# Fitting a nanobody to the helices of PrtN

How does a binder cover oily side chains that lie among charged ones? The mostly helical site on pyocin activator protein PrtN from Endozoicomonas poses this problem: burying its leucines and phenylalanines is favorable, but taking water from neighboring carboxylates costs energy unless polar partners replace it. All structures and binding outcomes here are computed rather than measured.

Target: MLYGKYKKPVINLSECCEEVLGLCYKNAREAARRCELPFPVVRTRNTRHAPYLVHIRDLARYLDSTFEDARKDFDKL

Starting nanobody: EVQLQASGGGFVQPGGSLRLSCAASGATGALRIMGWFRQAPGKEREFVSAIITVFGSRHYYADSVKGRFTISRDNSKNTVYLQMNSLRAEDTATYYCAWLQIGYGGTREGYWGQGTQVTVSS

This is the structural model for those sequences.
């Protein structure tokens, strides 16, 4: 199990793309292939079926940045 | 369209507690940030607290409320709470909840609730 071997969890892009990006996995995978995602992703194997992985730390950094942008939007009451 | 219903305001003595809640209905987007702002008469609106509701929670607090206020959410991810402890006169304000989501197509969609009054006075 990945979590038993690694100190920092990773997840599949398919698990977060709709909730975080508003993209179905097909479109999120295409964006990943073109290096157009707002956070880094990796593949463990260079095959058509290998999943794209996201480190939780990188996702957290993206979420913090998104919060700061949203905070500016809310100041414009 | 998202509609926000804020509640839980009231009158309380210094040192007291109140719990605000904000329920969102009609939410359809991704990435949801819900937060609280407050405005006292004659003052600018200020940030109080926010929560991002993705993969558990990330919590944010203004320095003036850290250690006294706690933001949380229910299992539905559509209701957030602000537990306000050790209240002070300077916490007196109208409290507004706000909701941000990412709509389909990546656009930011922001919504504001009606205010709820918190008055801290002896």
């Amino acid at each position: 199990m990945l979590y038993g071997k690694y100190k920092k969890p990773v997840i599949n892009l398919s698990e977060c793309c709709e909730e975080v990006l508003g993209l179905c996995y097909k479109n999120a995978r295409e964006a990943a292939r073109r290096c157009e995602l707002p956070f880094p992703v990796v593949r463990t194997r260079n095959t058509r079926h290998a999943p794209y992985l996201v480190h939780i730390r990188d996702l957290a950094r993206y979420l913090d940045s998104t919060f700061e942008d949203a905070r500016k939007d809310f100041d414009k009451l | 369209e998202v509609q926000l219903q804020a509640s839980g305001g009231g009158f309380v003595q210094p040192g007291g507690s109140l719990r605000l809640s904000c329920a969102a209905s009609g939410a359809t987007g991704a990435l949801r940030i819900m937060g609280w702002f407050r405005q006292a008469p004659g003052k600018e609106r200020e940030f109080v607290s926010a929560i991002i509701t993705v993969f558990g929670s990330r919590h944010y607090y203004a320095d003036s409320v850290k250690g006294r206020f706690t933001i949380s959410r229910d299992n539905s991810k559509n209701t957030v709470y602000l537990q306000m402890n050790s209240l002070r006169a300077e916490d007196t304000a109208t409290y507004y909840c706000a909701w941000l989501q990412i709509g389909y197509g990546g656009t930011r969609e922001g919504y504001w609730g009606q205010g709820t009054q918190v008055t801290v006075s002896s």

Numbering runs sequentially along each chain, with no antibody scheme. Every swap is in the binder, and each variant is compared with the parent sequence, the best design so far.

## p.Phe55Gly/p.Arg58Tyr

How does this variant bind compared with the parent sequence?

Result: More weakly, by prediction, with no reliable pose. In the parent's CDR2, Phe55 rests on target Cys16, Val20 and Leu59, while Arg58 forms a salt bridge with target Asp64. Glycine leaves no side chain to cover that oily patch, though either swap could be responsible.

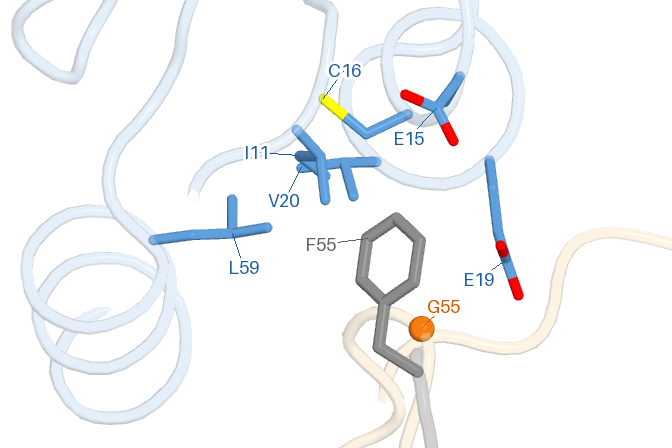
p.Phe55Gly laid onto the parent's pose near target Cys16, Val20 and Leu59, with the old side chain gray, the new residue orange and target residues blue. In every panel, a dashed line is a polar contact in that particular model; some don't hold up in repeat predictions, and the text doesn't count them.

## p.Ala30Lys/p.Arg58Leu

Where should this variant rank?

Result: Below the parent in predicted binding, and its placement is uncertain. CDR1's Ala30 only grazes target Glu18, Glu19, Val20 and Gly22. Lysine might suit the acids but needs room, and leucine cannot pair with target Asp64.

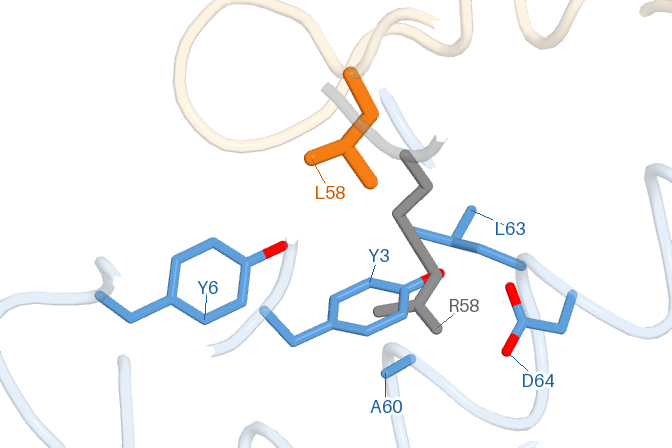
p.Arg58Leu near target Leu63 and Asp64.

## p.Tyr104Phe/p.Arg108Gly

True or false: these swaps strengthen binding.

Result: False; predicted binding weakens, and no dependable pose emerges. In CDR3, Tyr104 has no steady contact to lose, whereas Arg108 pairs with target Asp69 and Asp73. The missing charge is a plausible cause.

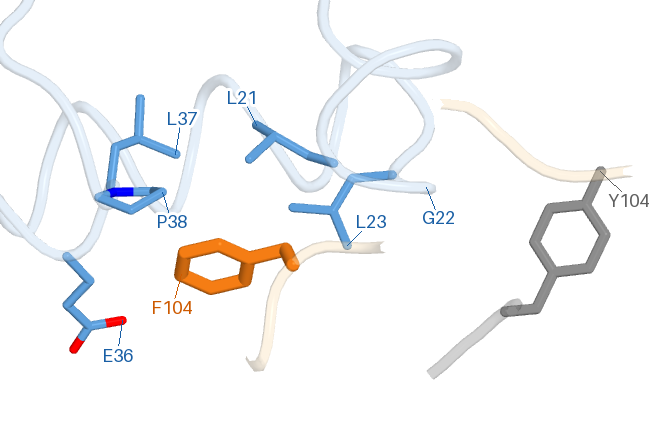
p.Tyr104Phe laid onto the parent's pose near target Leu21, Leu23 and Pro38.

## p.Trp99Arg/p.Leu100Met

Is this pair deleterious to binding?

Result: No, it is predicted to be about neutral, and the parent stays. CDR3 position 99 merely brushes target Phe74 with either side chain. Methionine, flexible and nonpolar, covers target Ala70 and Phe74 as leucine does.

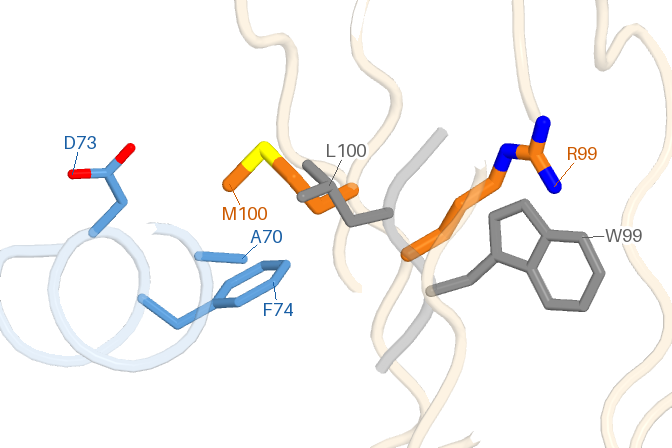
p.Trp99Arg/p.Leu100Met near target Ala70, Asp73 and Phe74.

## p.Phe55Val/p.Arg108Ile

How does this variant's binding compare?

Result: It is expected to be weaker, with no settled pose. Valine has less reach than the binder's Phe55 ring, and isoleucine offers no charge to target Asp69 and Asp73.

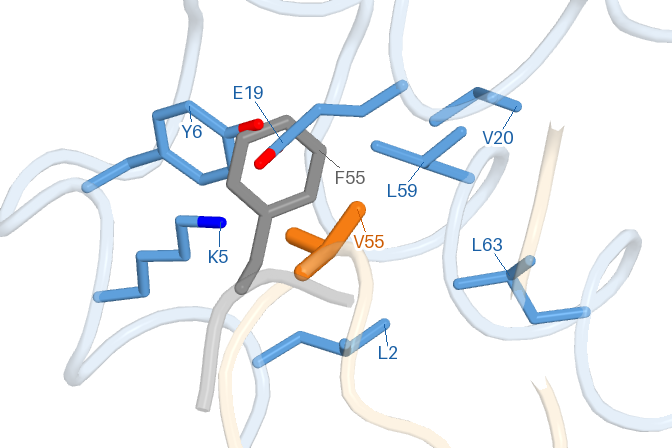
p.Phe55Val near target Val20, Leu59 and Leu63.

## p.Ile33Trp/p.Arg108Asn

Does this variant rank above, below or level with the parent?

Result: Below it in predicted binding, without a trustworthy pose. CDR1's Ile33 lies against target Thr66 and Phe67, where tryptophan may fit poorly. Asparagine is polar but cannot replace arginine's salt bridges.

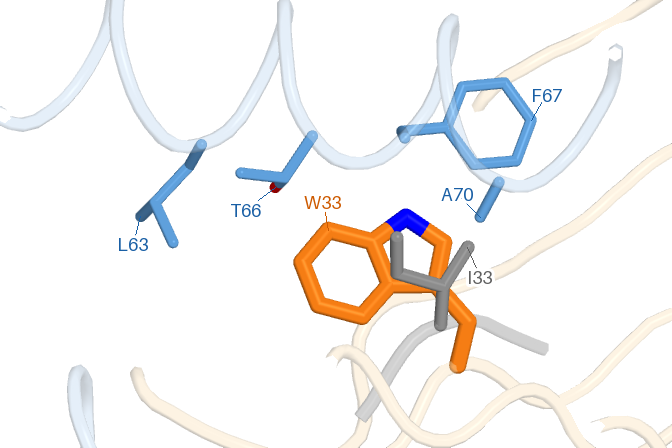
p.Ile33Trp near target Thr66 and Phe67.

## p.Ile33Val/p.Trp99Ser

True or false: this pair improves binding.

Result: False; modelled binding weakens and the pose is unresolved. Valine trims the side chain facing target Thr66 and Phe67. The binder's Trp99 hardly meets the target, so the contacts say little about serine's effect.

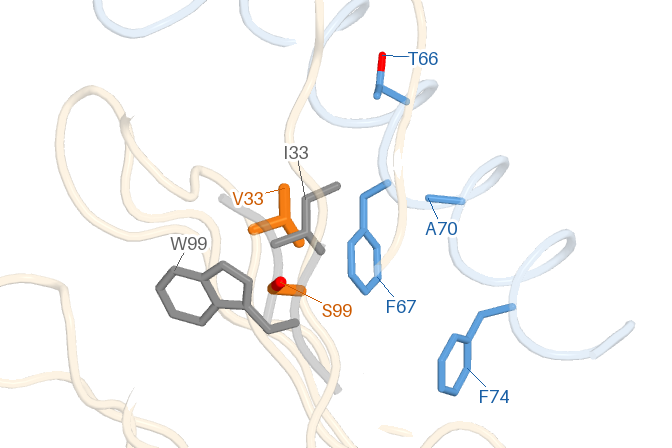
p.Ile33Val/p.Trp99Ser near target Thr66, Phe67 and Phe74.

## p.Leu31Val/p.Arg108His

Do these swaps harm binding?

Result: Yes, by prediction, and the binder finds no convincing position. CDR1's Leu31 touches target Val20 and Thr66 and shares a backbone hydrogen bond with target Glu19. Valine shortens it, while histidine, mostly uncharged at neutral pH, is probably a poor partner for the target's aspartates.

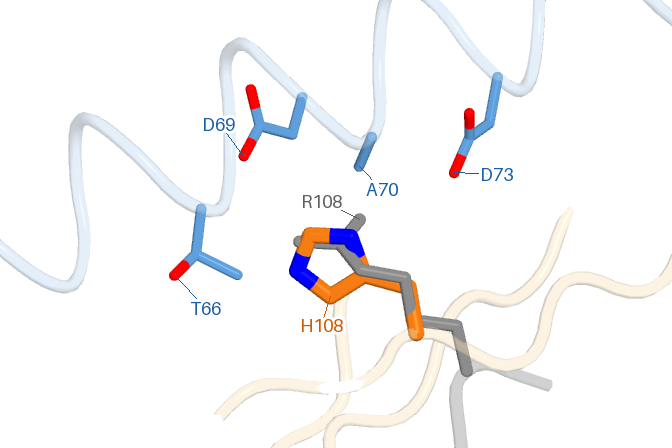
p.Arg108His near target Asp69 and Asp73.

## p.Leu31Tyr/p.Arg108Asn

How does this variant bind relative to the parent?

Result: More weakly in the prediction, again without a reliable pose. Tyrosine adds bulk beside target Val20 and Thr66, but binder position 108 also loses its charge, so the ring's own effect is unknown.

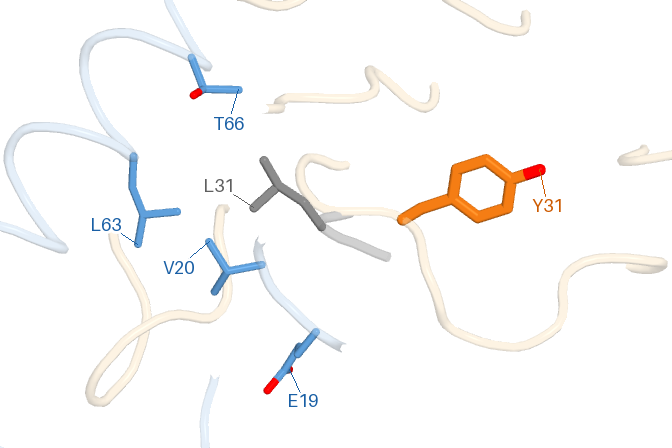
p.Leu31Tyr laid onto the parent's pose near target Glu19, Val20 and Thr66.

## p.Ile52Ala/p.Phe55Arg

Where does this variant rank?

Result: Below the parent in computed binding, with its placement in doubt. Alanine shrinks the CDR2 side chain that meets target Leu63, and arginine replaces a ring on oily surface with a charge. Both plausibly erode hydrophobic contact.

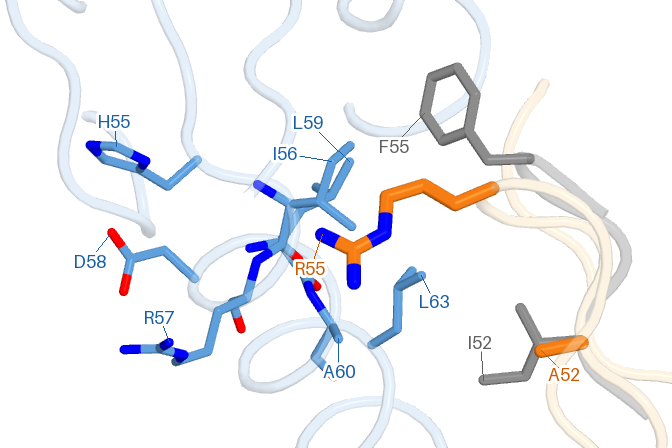
p.Ile52Ala/p.Phe55Arg laid onto the parent's pose near target Leu59 and Leu63.

## p.Ala30Gly/p.Arg32Tyr

True or false: these swaps strengthen binding.

Result: True; predicted binding improves greatly, and this becomes the parent sequence. In CDR1, Gly30 makes a backbone hydrogen bond with target Glu18, which alanine only grazed. Tyr32 skims target Phe67, whereas arginine had no steady contact.

The pose also shifts. Binder Leu31 and Ile33 leave target Thr66, the former gaining target Phe67 and the latter target Ala70 and Phe74, while binder Phe47 releases target Phe67. Glycine's small size and backbone freedom may allow this reseating, but neither swap is tested alone.

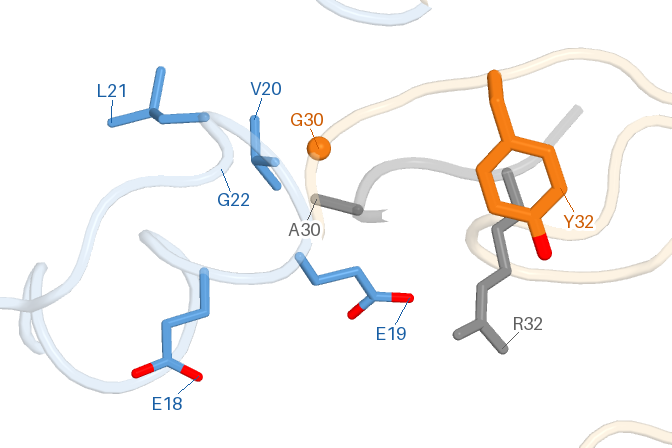
p.Ala30Gly/p.Arg32Tyr near target Glu18, Glu19 and Val20.

## p.Arg58Tyr/p.Arg108Lys

Is this pair deleterious?

Result: No, it is about neutral by prediction and is not kept. Lys108 preserves arginine's contact with target Ala70 and its salt bridge to target Asp73. Tyr58 gives up the bridge to target Asp64 and just brushes target Met1, while binder Phe37 and Tyr60 gain contact with target Asp75. The Asp64 bridge appears dispensable in this pose.

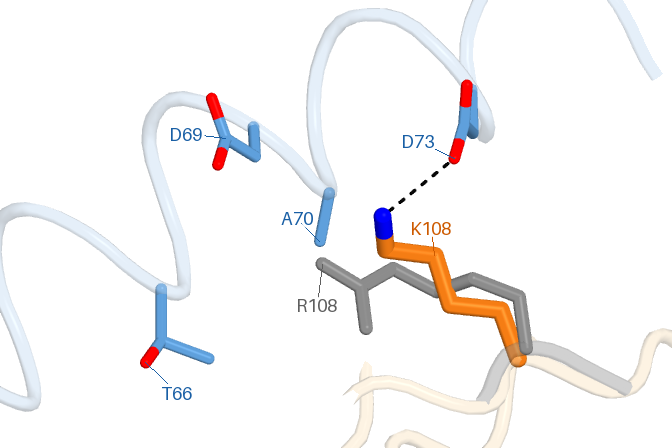
p.Arg108Lys near target Ala70 and Asp73.

## p.Phe55Tyr/p.Arg58Lys

How does this variant bind compared with the parent?

Result: More tightly, by prediction, and it becomes the parent sequence. Binder Phe55, in the shifted pose, lies on target Leu2, Lys5, Tyr6, Val20 and Leu63; Tyr55 lies on target Met1, Leu2 and Leu63. Lys58 drops the bridge to target Asp64 and finds no steady partner. Tyrosine retains an aromatic face for oily neighbors, but the contacts do not clearly explain the gain.

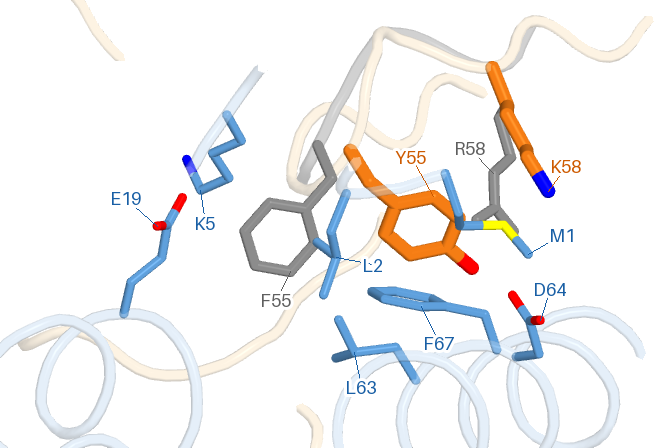
p.Phe55Tyr/p.Arg58Lys near target Met1, Leu2, Leu63 and Asp64.

## p.Gly29Ser/p.Lys58Tyr

How should this variant be ranked?

Result: Below the parent in predicted binding. CDR1's Ser29, like glycine, only skims target Glu18 and Gly22. Binder Tyr58, Tyr60 and Leu31 gain hydrogen bonds to target Arg71, Asp75 and Glu19 respectively, while binder Tyr55 loses target Met1. The decline is not obvious from these contacts, though new hydrogen bonds may only replace ones made with water.

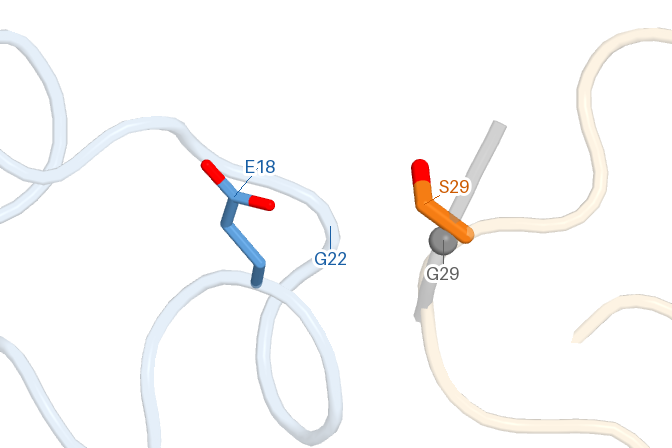
p.Gly29Ser near target Glu18 and Gly22.

## p.Gly30Ile/p.Tyr104Phe

True or false: this pair improves binding.

Result: False; predicted binding is far weaker. Ile30 leans on target Glu19 and loses glycine's backbone bond to target Glu18. Phe104 keeps tyrosine's contacts with target Leu21 and Leu23 but loses target Pro38. A branched side chain may hinder CDR1's close approach, though the missing hydroxyl could also matter.

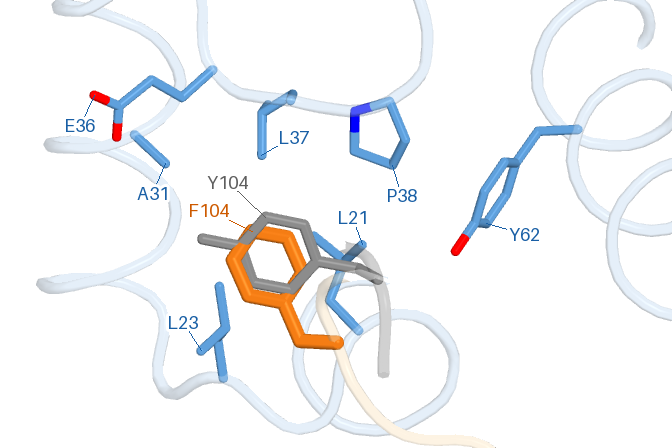
p.Tyr104Phe near target Leu21, Leu23 and Pro38.

## p.Ile33Asn/p.Gly35Trp

Are these swaps deleterious?

Result: Yes, severely so in the prediction, which yields no credible pose. Asparagine puts a polar amide where binder Ile33 covers target Phe67, Ala70 and Phe74. Tryptophan may also crowd target Phe74, which binder Gly35 only grazes.

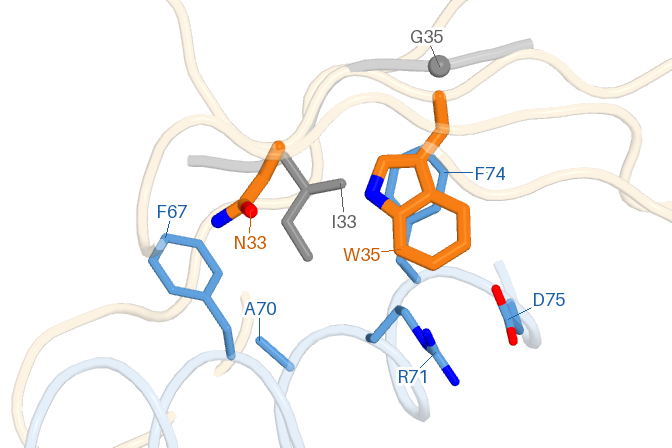
p.Ile33Asn/p.Gly35Trp laid onto the parent's pose near target Phe67, Ala70 and Phe74.

## p.Ile33Leu/p.Ala98Lys

How does this variant's binding compare?

Result: It is predicted to be weaker. Leu33 keeps isoleucine's contacts and adds target Arg71. CDR3's Lys98 still touches target Phe74, as alanine does, and hydrogen-bonds to the backbone of target Phe74 and Leu77. Binder Tyr55 and Ile102 gain contacts too, but binder Phe37 loses target Leu77 and binder Val54 loses target Phe67. Altered packing or a partly buried charge may outweigh the gains.

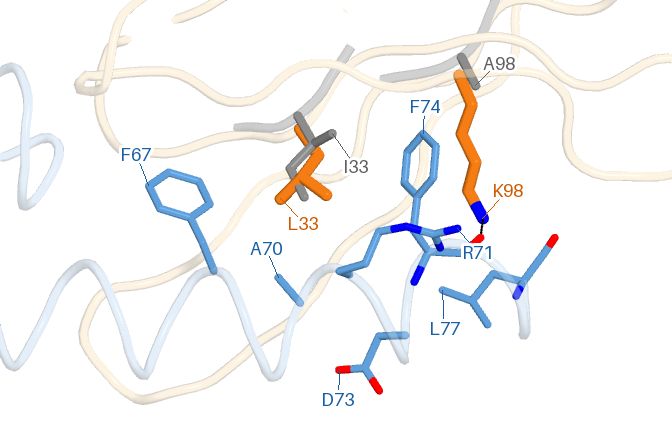
p.Ile33Leu/p.Ala98Lys near target Phe67, Arg71, Phe74 and Leu77.

## What this target asks of a binder

The best design carries p.Ala30Gly/p.Arg32Tyr/p.Phe55Tyr/p.Arg58Lys. It is predicted to bind far better than the start, with a confidently modelled interface.

Final nanobody: EVQLQASGGGFVQPGGSLRLSCAASGATGGLYIMGWFRQAPGKEREFVSAIITVYGSKHYYADSVKGRFTISRDNSKNTVYLQMNSLRAEDTATYYCAWLQIGYGGTREGYWGQGTQVTVSS

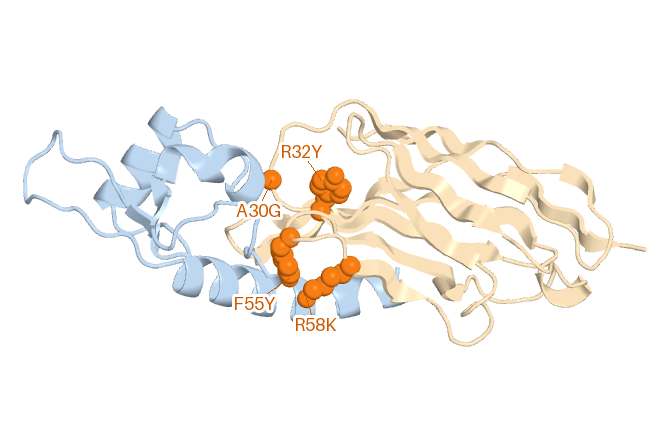
The whole final complex, with the target pale blue, the binder pale orange and side chains that differ from the start as orange spheres.

The predictions favor nonpolar cover along the target's helix. Binder Leu31, Ile33, Ile52, Val54 and Ile102 surround target Phe67, while binder Ile33, Phe37, Phe47, Ala50, Ala98 and Leu100 meet target Phe74. Binder Trp112 reaches target Leu77.

Around that core, they favor glycine at binder position 30, alongside Tyr32, for a backbone bond to target Glu18. They also favor an aromatic ring at 55 against target Leu2 and Leu63, tyrosine at 104 against target Leu21, Leu23 and Pro38, and arginine or lysine at 108 facing target Asp73. Binder position 58 needs no salt bridge in the final pose.

Variants with bulk at binder position 30, a replacement for Ile33, no ring at 55 or no positive charge at 108 all fare worse, as do those with large residues at 35 or 98. Because every swap comes with a partner, these cautions are inferences. Together they suggest preserving the nonpolar fit rather than adding hydrogen bonds for their own sake.